The binder covered a largely helical surface of the ribonuclease VapC, where a patch of hydrophobic side chains lay among acidic and basic residues and an adjoining loop.

Target sequence: MIVLDTAIVMELIRPEPHRQVMQWLDMQDANQLALTAVTVTELFSAVQALPDPQRQRRVQEALLALLNEEFAERLLPFDAHCALRAAALQADHRRQGVSLDQATLYTAAICLHHQAQLATRQPLDFAHCGLVTVNPWGEQGKPRFHEEAAEYFVMSRK

Starting minibinder, 67 residues: MSRSEELYREIQRDARAVRRLLGGDARNVVLDVLLILGRVAHRNDDLEFLEDVQRAMRALRERVAAR

Backbone model:
Amino acid sequence: MIVLDTAIVMELIRPEPHRQVMQWLDMQDANQLALTAVTVTELFSAVQALPDPQRQRRVQEALLALLNEEFAERLLPFDAHCALRAAALQADHRRQGVSLDQATLYTAAICLHHQAQLATRQPLDFAHCGLVTVNPWGEQGKPRFHEEAAEYFVMSRK
Amino acid sequence: MSRSEELYREIQRDARAVRRLLGGDARNVVLDVLLILGRVAHRNDDLEFLEDVQRAMRALRERVAAR
């Protein structure tokens, strides 16, 4: 099982997606790909930031269809088991003087609970979480980009 | 035939070609997502979105054919 983070879902719906990322996705067994509740939150929060209500509704329709049809049985919740893992992981990081942001912490906990690998553009954010990560962009340690999700939706390109 | 309907038929034609190239039992996440996006764009008569999906589906066909 491989969990796709938010950046990879954004590539799937971009007007001009990164070719290497799309080639990586082409090679995966679709039945092994999953999303987390954290990614669902991030995607729909980005939809709320769209300035045009008509475009907002169209993008929301597309995302709901994607979740209900492609990922219907592979949307991973943040449940009580994930919460126990998140608490342990946060305690470990706190002992090392490191703070994880909440999205990183919850994503890591969900992946650990399901024994899943994480596909991410930012593998360094997860470096001490005990996860196996893959970066489909192939560039490890690159700085995080400041990109608004609204700028990358196909329906919001104008 | 409208431009929107023409684009949607092209998307469907390319998707069938991709499915043949992969073999009938193989699932491809990019194919599945592009089919979903194409249906949404077509239902909303969103020509610009349909053009993007058509271009992405053709690119997928080319990548799969090159294997």

All structures and outcomes described here came from computational prediction, not from experiment. Each design was built on and compared with the best one so far, called the working design.

## Design 1: position 27

Predicted affinity was far lower with p.Arg27Gln. In a binder loop, Arg27 had touched target Ala30, hydrogen-bonded to Asn31 and paired with Glu70. The binder now docked differently, with Gln27 against target Gln122, so the loss could not be assigned to one bond.

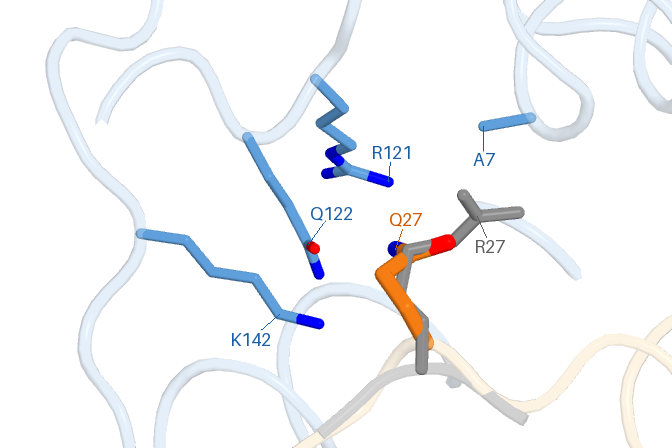
p.Arg27Gln near target Gln122, with the old binder laid onto the new pose (old side chain gray, new orange, target residues blue). These views use one predicted model apiece and draw its polar contacts as dashes; some don't hold up in repeat predictions, and the text doesn't count them.

## Design 2: position 36

The p.Ile36Glu design underperformed badly in silico and had no reliable pose. Ile36, on binder helix 2, had packed against target Ala65, Leu66 and Glu69. A carboxylate probably suited neither the hydrophobic contacts nor the neighboring acid.

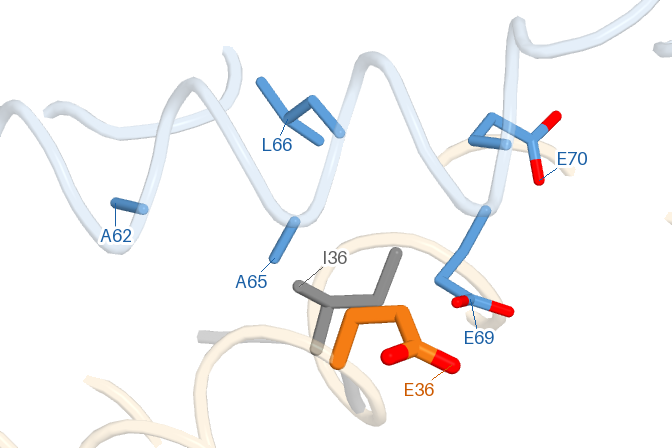
p.Ile36Glu with target Ala65, Leu66 and Glu69.

## Design 3: position 39

With p.Arg39Tyr, predicted affinity fell steeply. Arg39 on helix 2 had formed a salt bridge with target Glu69, which neutral tyrosine could not reproduce. That loss may explain why the binder could not be placed with confidence.

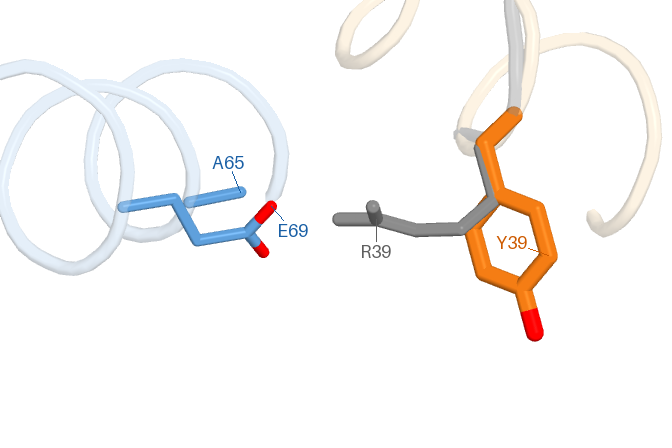
p.Arg39Tyr laid onto the earlier design's pose, with target Ala65 and Glu69.

## Design 4: positions 43, 52 and 63

Together, p.Arg43Met/p.Asp52Lys/p.Arg63Glu greatly underperformed in silico, leaving the docking uncertain. The original residues had formed salt bridges with target Glu61, Arg157 and Asp26, respectively. One charge was removed and two were reversed, but their effects could not be separated.

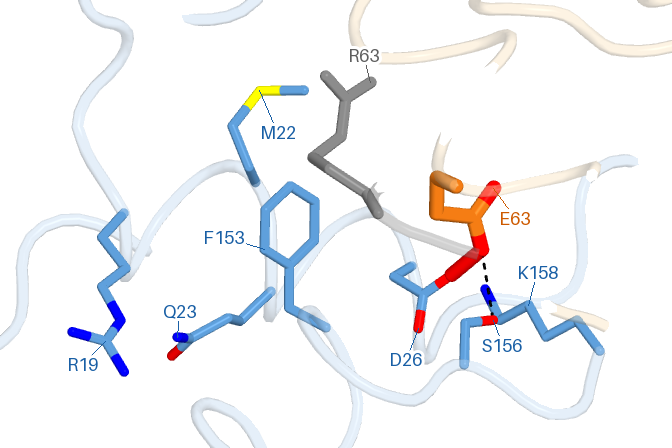
p.Arg63Glu with target Met22, Gln23 and Asp26.

## Design 5: positions 29, 44 and 49

Predicted affinity was much lower for p.Val29Ala/p.Asn44Asp/p.Phe49Met, and no dependable pose emerged. Val29 had packed against target Leu25, Leu33 and Glu70, and Phe49 against target Val154 and Met155. Asn44 had hydrogen-bonded to target Glu61, which aspartate might repel. Reduced packing and repulsion were both plausible causes.

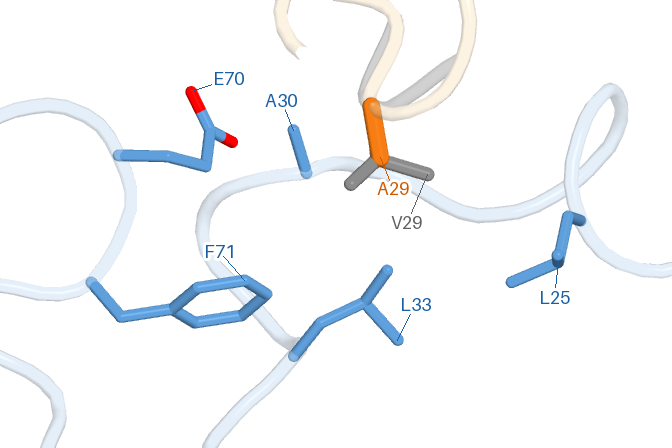
p.Val29Ala with target Leu25, Leu33 and Glu70.

## Design 6: positions 24, 33 and 60

The p.Gly24Pro/p.Val33Ala/p.Leu60Ala design also did far worse in silico, with its placement unresolved. Val33 had rested on target Leu12 and Leu66, Leu60 had only grazed target Asp26, and Gly24 had no stable contact. Either packing or the binder's own fold could have suffered.

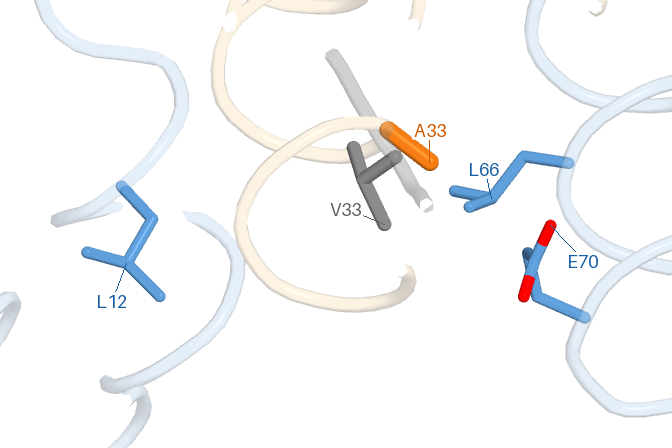
p.Val33Ala with target Leu12, Leu66 and Glu70.

## Design 7: positions 32 and 33

Predicted affinity was higher with p.Asp32Asn/p.Val33Ala, which became the working design. Asp32 on helix 2 had sat beside the like charge of target Glu70, whereas neutral Asn32 hydrogen-bonded to it. Ala33 kept only faint contact with target Leu12 and Leu66, and binder Leu37 reached target Ala62. Relief of repulsion was a likely benefit, although neither substitution was tested alone. Binder Arg27 lost its salt bridge with target Glu70, suggesting that this pair was dispensable.

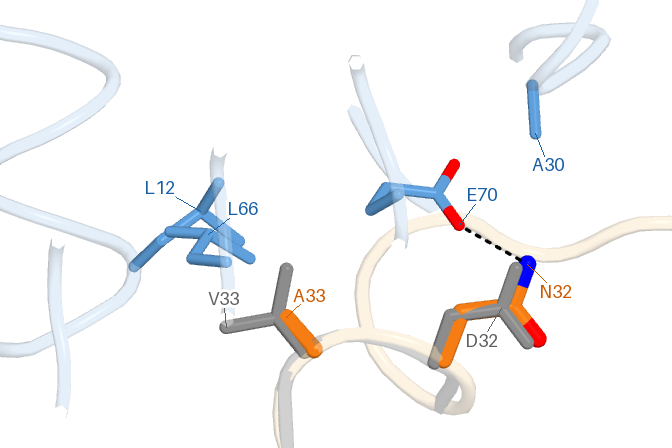
p.Asp32Asn/p.Val33Ala with target Leu12, Leu66 and Glu70.

## Design 8: position 60

Introducing p.Leu60Pro sharply lowered predicted affinity and left no trustworthy pose. Leu60 had scarcely reached target Asp26, so lost contact explained little. Proline lacks a backbone amide hydrogen and probably disturbed helix 3.

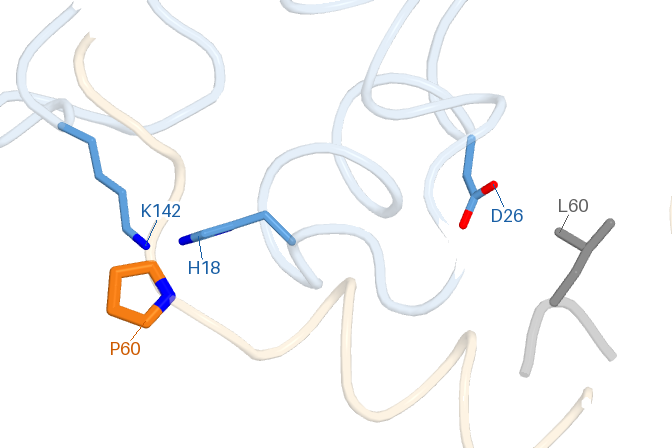
p.Leu60Pro laid onto the earlier design's pose, with target His18 and Asp26.

## Design 9: positions 28, 29 and 33

The p.Asn28Leu/p.Val29Ile/p.Ala33Lys design underperformed heavily in silico, without a settled docking. Leucine could not keep Asn28's side-chain hydrogen bond to target Asp26, and isoleucine added bulk where Val29 met target Leu25 and Leu33. Lysine brought a charge toward target Leu12 and Leu66. Any of these could have contributed.

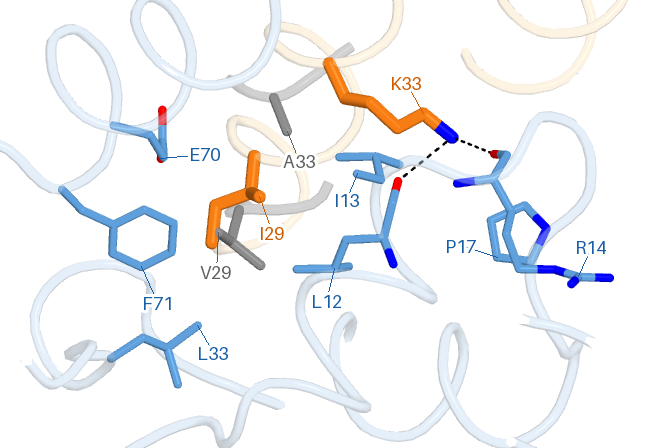
p.Val29Ile/p.Ala33Lys with target Leu12, Leu33 and Glu70.

## Design 10: positions 30, 32 and 33

For p.Val30Ala/p.Asn32Phe/p.Ala33Pro, predicted affinity was far lower and the pose was uncertain. The substitutions trimmed a side chain packed on target Met22 and Leu25, removed the hydrogen-bond donor to target Glu70, and put proline into helix 2.

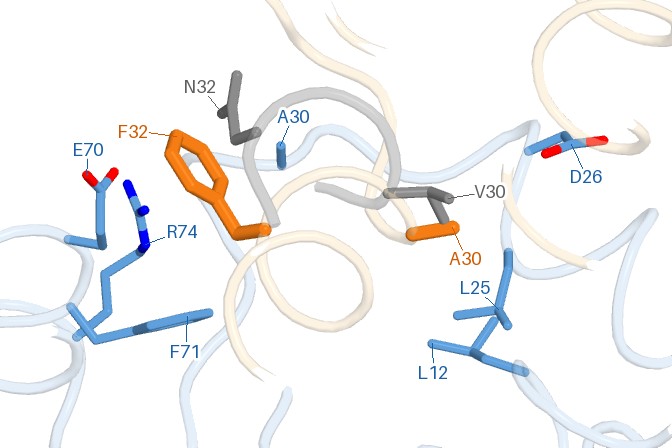
p.Asn32Phe/p.Val30Ala with target Leu25, Asp26 and Glu70.

## Design 11: position 56

The single substitution p.Ala56Asn outperformed the working design in silico and was carried forward. Ala56 on helix 3 had made no lasting contact. Asn56 hydrogen-bonded to the backbone of target Pro15 and packed on Pro17, while binder Arg55 also gained a bond to the Pro15 backbone. A short amide appeared well suited to this exposed loop carbonyl.

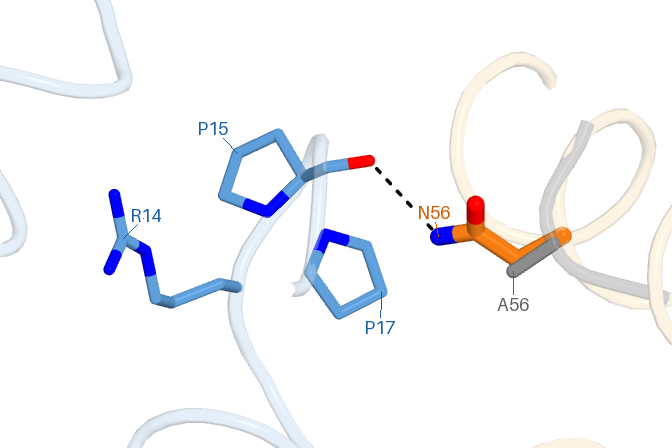
p.Ala56Asn with target Arg14, Pro15 and Pro17.

## Design 12: positions 30, 36 and 56

Predicted affinity dropped greatly with p.Val30Gln/p.Ile36Ala/p.Asn56Tyr, for which no credible pose was found. Glutamine brought polarity toward target Met22 and Leu25, alanine offered less surface to target Ala65 and Leu66, and a bulky ring replaced the amide at target Pro15. No single cause was isolated.

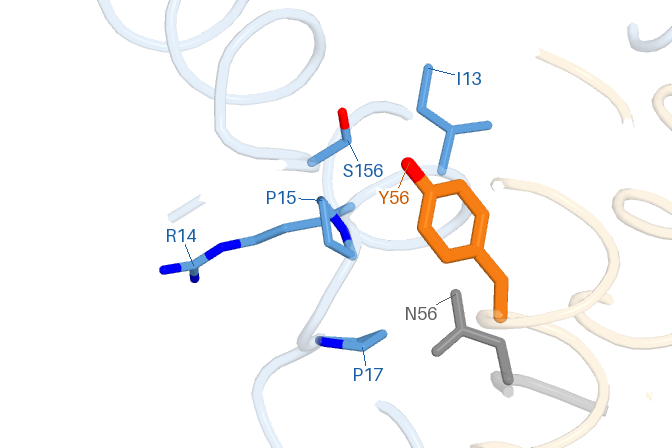
p.Asn56Tyr with target Arg14, Pro15 and Pro17.

## Design 13: positions 21 and 56

The p.Leu21Glu/p.Asn56Ala design underperformed in silico. Position 21 on helix 1 had no persistent target contact before or after. Ala56 lost the contacts with target Pro15 and Pro17, and binder Arg55 lost its bond to Pro15, consistent with design 11 in reverse.

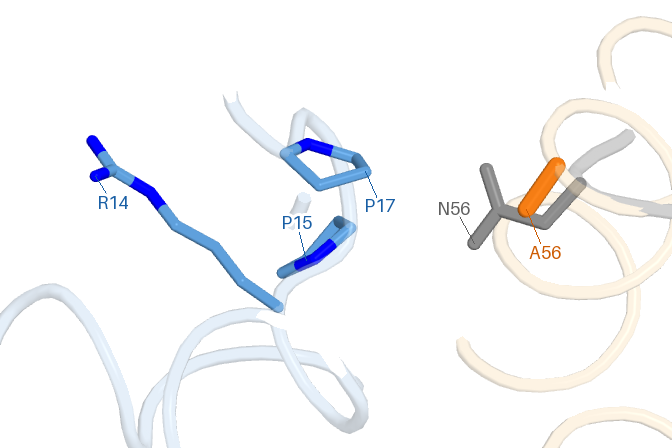
p.Asn56Ala with target Arg14, Pro15 and Pro17.

## Design 14: positions 39, 63 and 67

With p.Arg39Leu/p.Arg63Phe/p.Arg67Leu, predicted affinity was much lower. Leu39 lost the salt bridge to target Glu69, and Phe63 exchanged the one to target Asp26 for packing on Gln23 and Asp26. Position 67 remained marginal. Binder Asn28, Val30 and Leu60 gained contacts around target Asp26, but these apparently did not offset the lost charges.

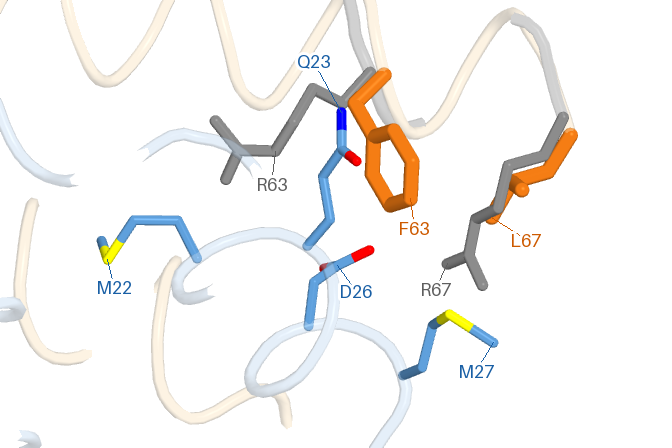
p.Arg63Phe/p.Arg67Leu with target Met22, Gln23, Asp26 and Met27.

## Design 15: positions 12 and 24

Predicted affinity was essentially unchanged by p.Gln12Leu/p.Gly24Pro, which was not kept. Neither binder position engaged the target steadily before or after. Since Pro24 was tolerated here and Ala33 in design 7, p.Leu60Ala became the likeliest, though unproven, liability in design 6.

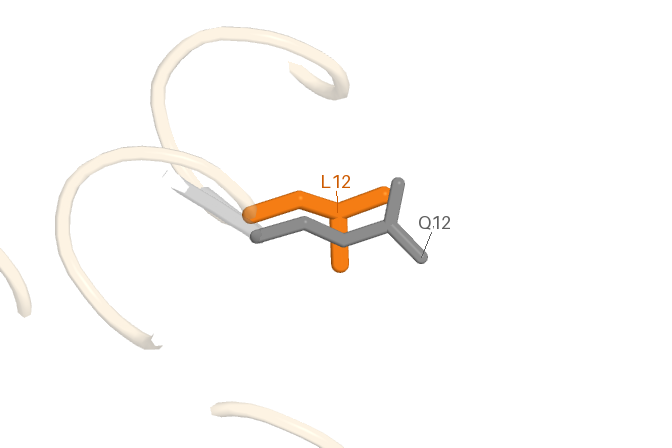
p.Gln12Leu, with no target residue near enough to be drawn.

## Design 16: positions 37, 46 and 52

The p.Leu37Met/p.Asp46Ser/p.Asp52Gln design roughly matched the working design in silico and was set aside. Met37 kept target Ile13 but lost Ala62, and Ser46 touched target Arg58 without a salt bridge. Gln52 traded a salt bridge with target Arg157 for hydrogen bonds to the backbone of Ile13 and Arg14. Gains and losses may have cancelled.

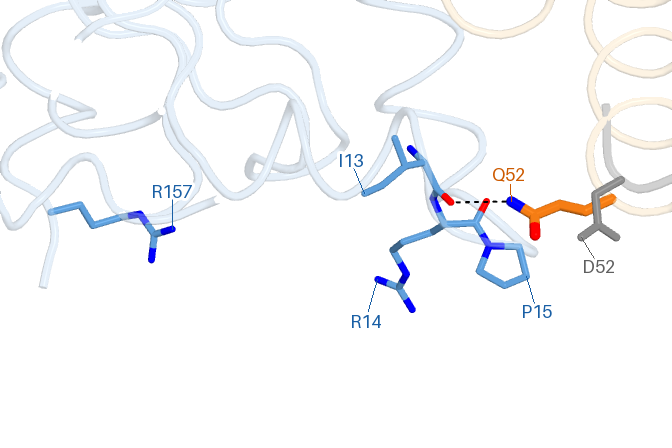
p.Asp52Gln with target Ile13, Arg14, Pro15 and Arg157.

## Design 17: positions 4, 31 and 56

Predicted affinity was lower for p.Ser4Pro/p.Leu31Pro/p.Asn56Ala. Neither proline had a stable target contact, although binder Asn32 stopped packing on target Glu70. As in design 13, positions 55 and 56 lost their bonds to target Pro15, again suggesting a role for asparagine.

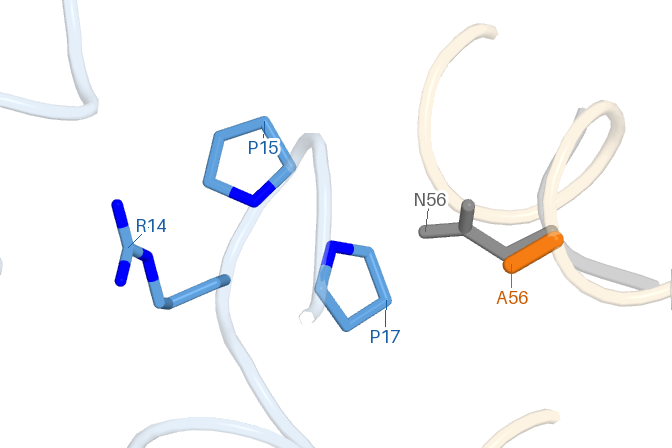
p.Asn56Ala beside target Arg14, Pro15 and Pro17.

## Design 18: positions 27, 37 and 43

Combining p.Arg27Thr/p.Leu37Ile/p.Arg43Tyr left predicted affinity about level, and the working design stayed. Position 27 switched from target Asn31 to hydrogen bonds with Asp29 and the Ala30 backbone. Ile37 packed only on target Ile13, and Tyr43 lost the salt bridge to target Glu61. Neither arginine seemed essential in this setting.

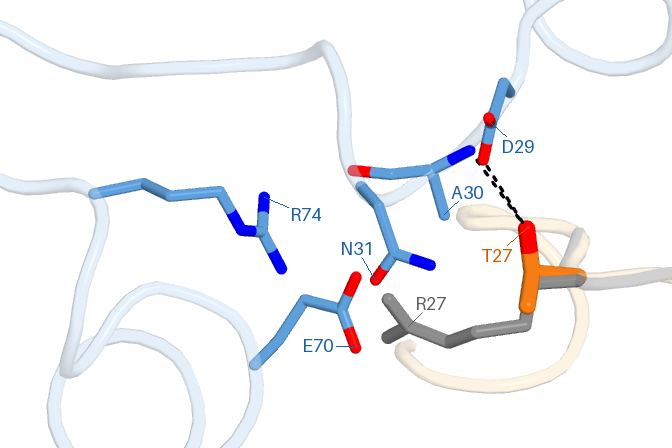
p.Arg27Thr with target Asp29, Ala30 and Asn31.

## Design 19: positions 4, 21 and 37

The p.Ser4Pro/p.Leu21Ile/p.Leu37Phe design outperformed the working design in silico and replaced it. Leu37 had packed on target Ile13 and Ala62, and Phe37 also reached Leu12 and Leu66, the pair once covered by binder Val33. Binder Glu48 gained a salt bridge with target Arg55. Positions 4 and 21 made no steady contact, so the ring's fuller packing was a plausible cause, though it was not isolated.

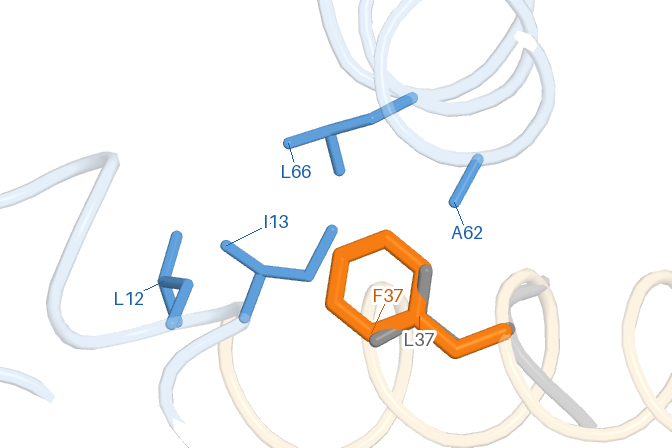
p.Leu37Phe with target Leu12, Ile13, Ala62 and Leu66.

## Final design and the target's preferences

Design 19 was the best overall, with a confidently modelled interface and far higher predicted affinity than the start. It carried p.Ser4Pro/p.Leu21Ile/p.Asp32Asn/p.Val33Ala/p.Leu37Phe/p.Ala56Asn.

Final sequence: MSRPEELYREIQRDARAVRRILGGDARNVVLNALLIFGRVAHRNDDLEFLEDVQRNMRALRERVAAR

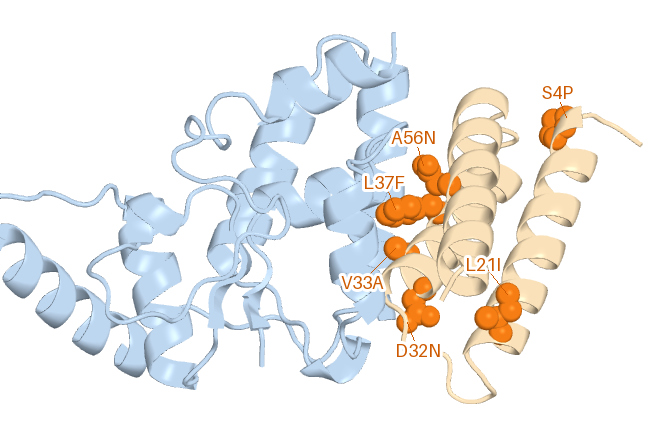
The final complex, with the target pale blue, the binder pale orange and side chains that differ from the start as orange spheres.

The predictions favored a hydrophobic face on binder helix 2. Val29 and Val30 covered the target's Leu25 region, Ile36 and Val40 lay along its Glu61 to Glu69 helix, and Phe37, near a small Ala33, spanned target Leu12, Ile13, Ala62 and Leu66.

Around that face, they favored a neutral hydrogen-bond donor at binder position 32 for target Glu70, and asparagine at 56 for the target Pro15 backbone. Arginine was preferred at 39 for target Glu69 and, on evidence from combined substitutions only, at 63 for target Asp26. Binder positions 43, 46 and 52 tolerated some neutral replacements.

The computed results argued against acids facing the target's acidic residues, charges or lost bulk at binder position 36, and proline within the interface helices, most clearly at position 60.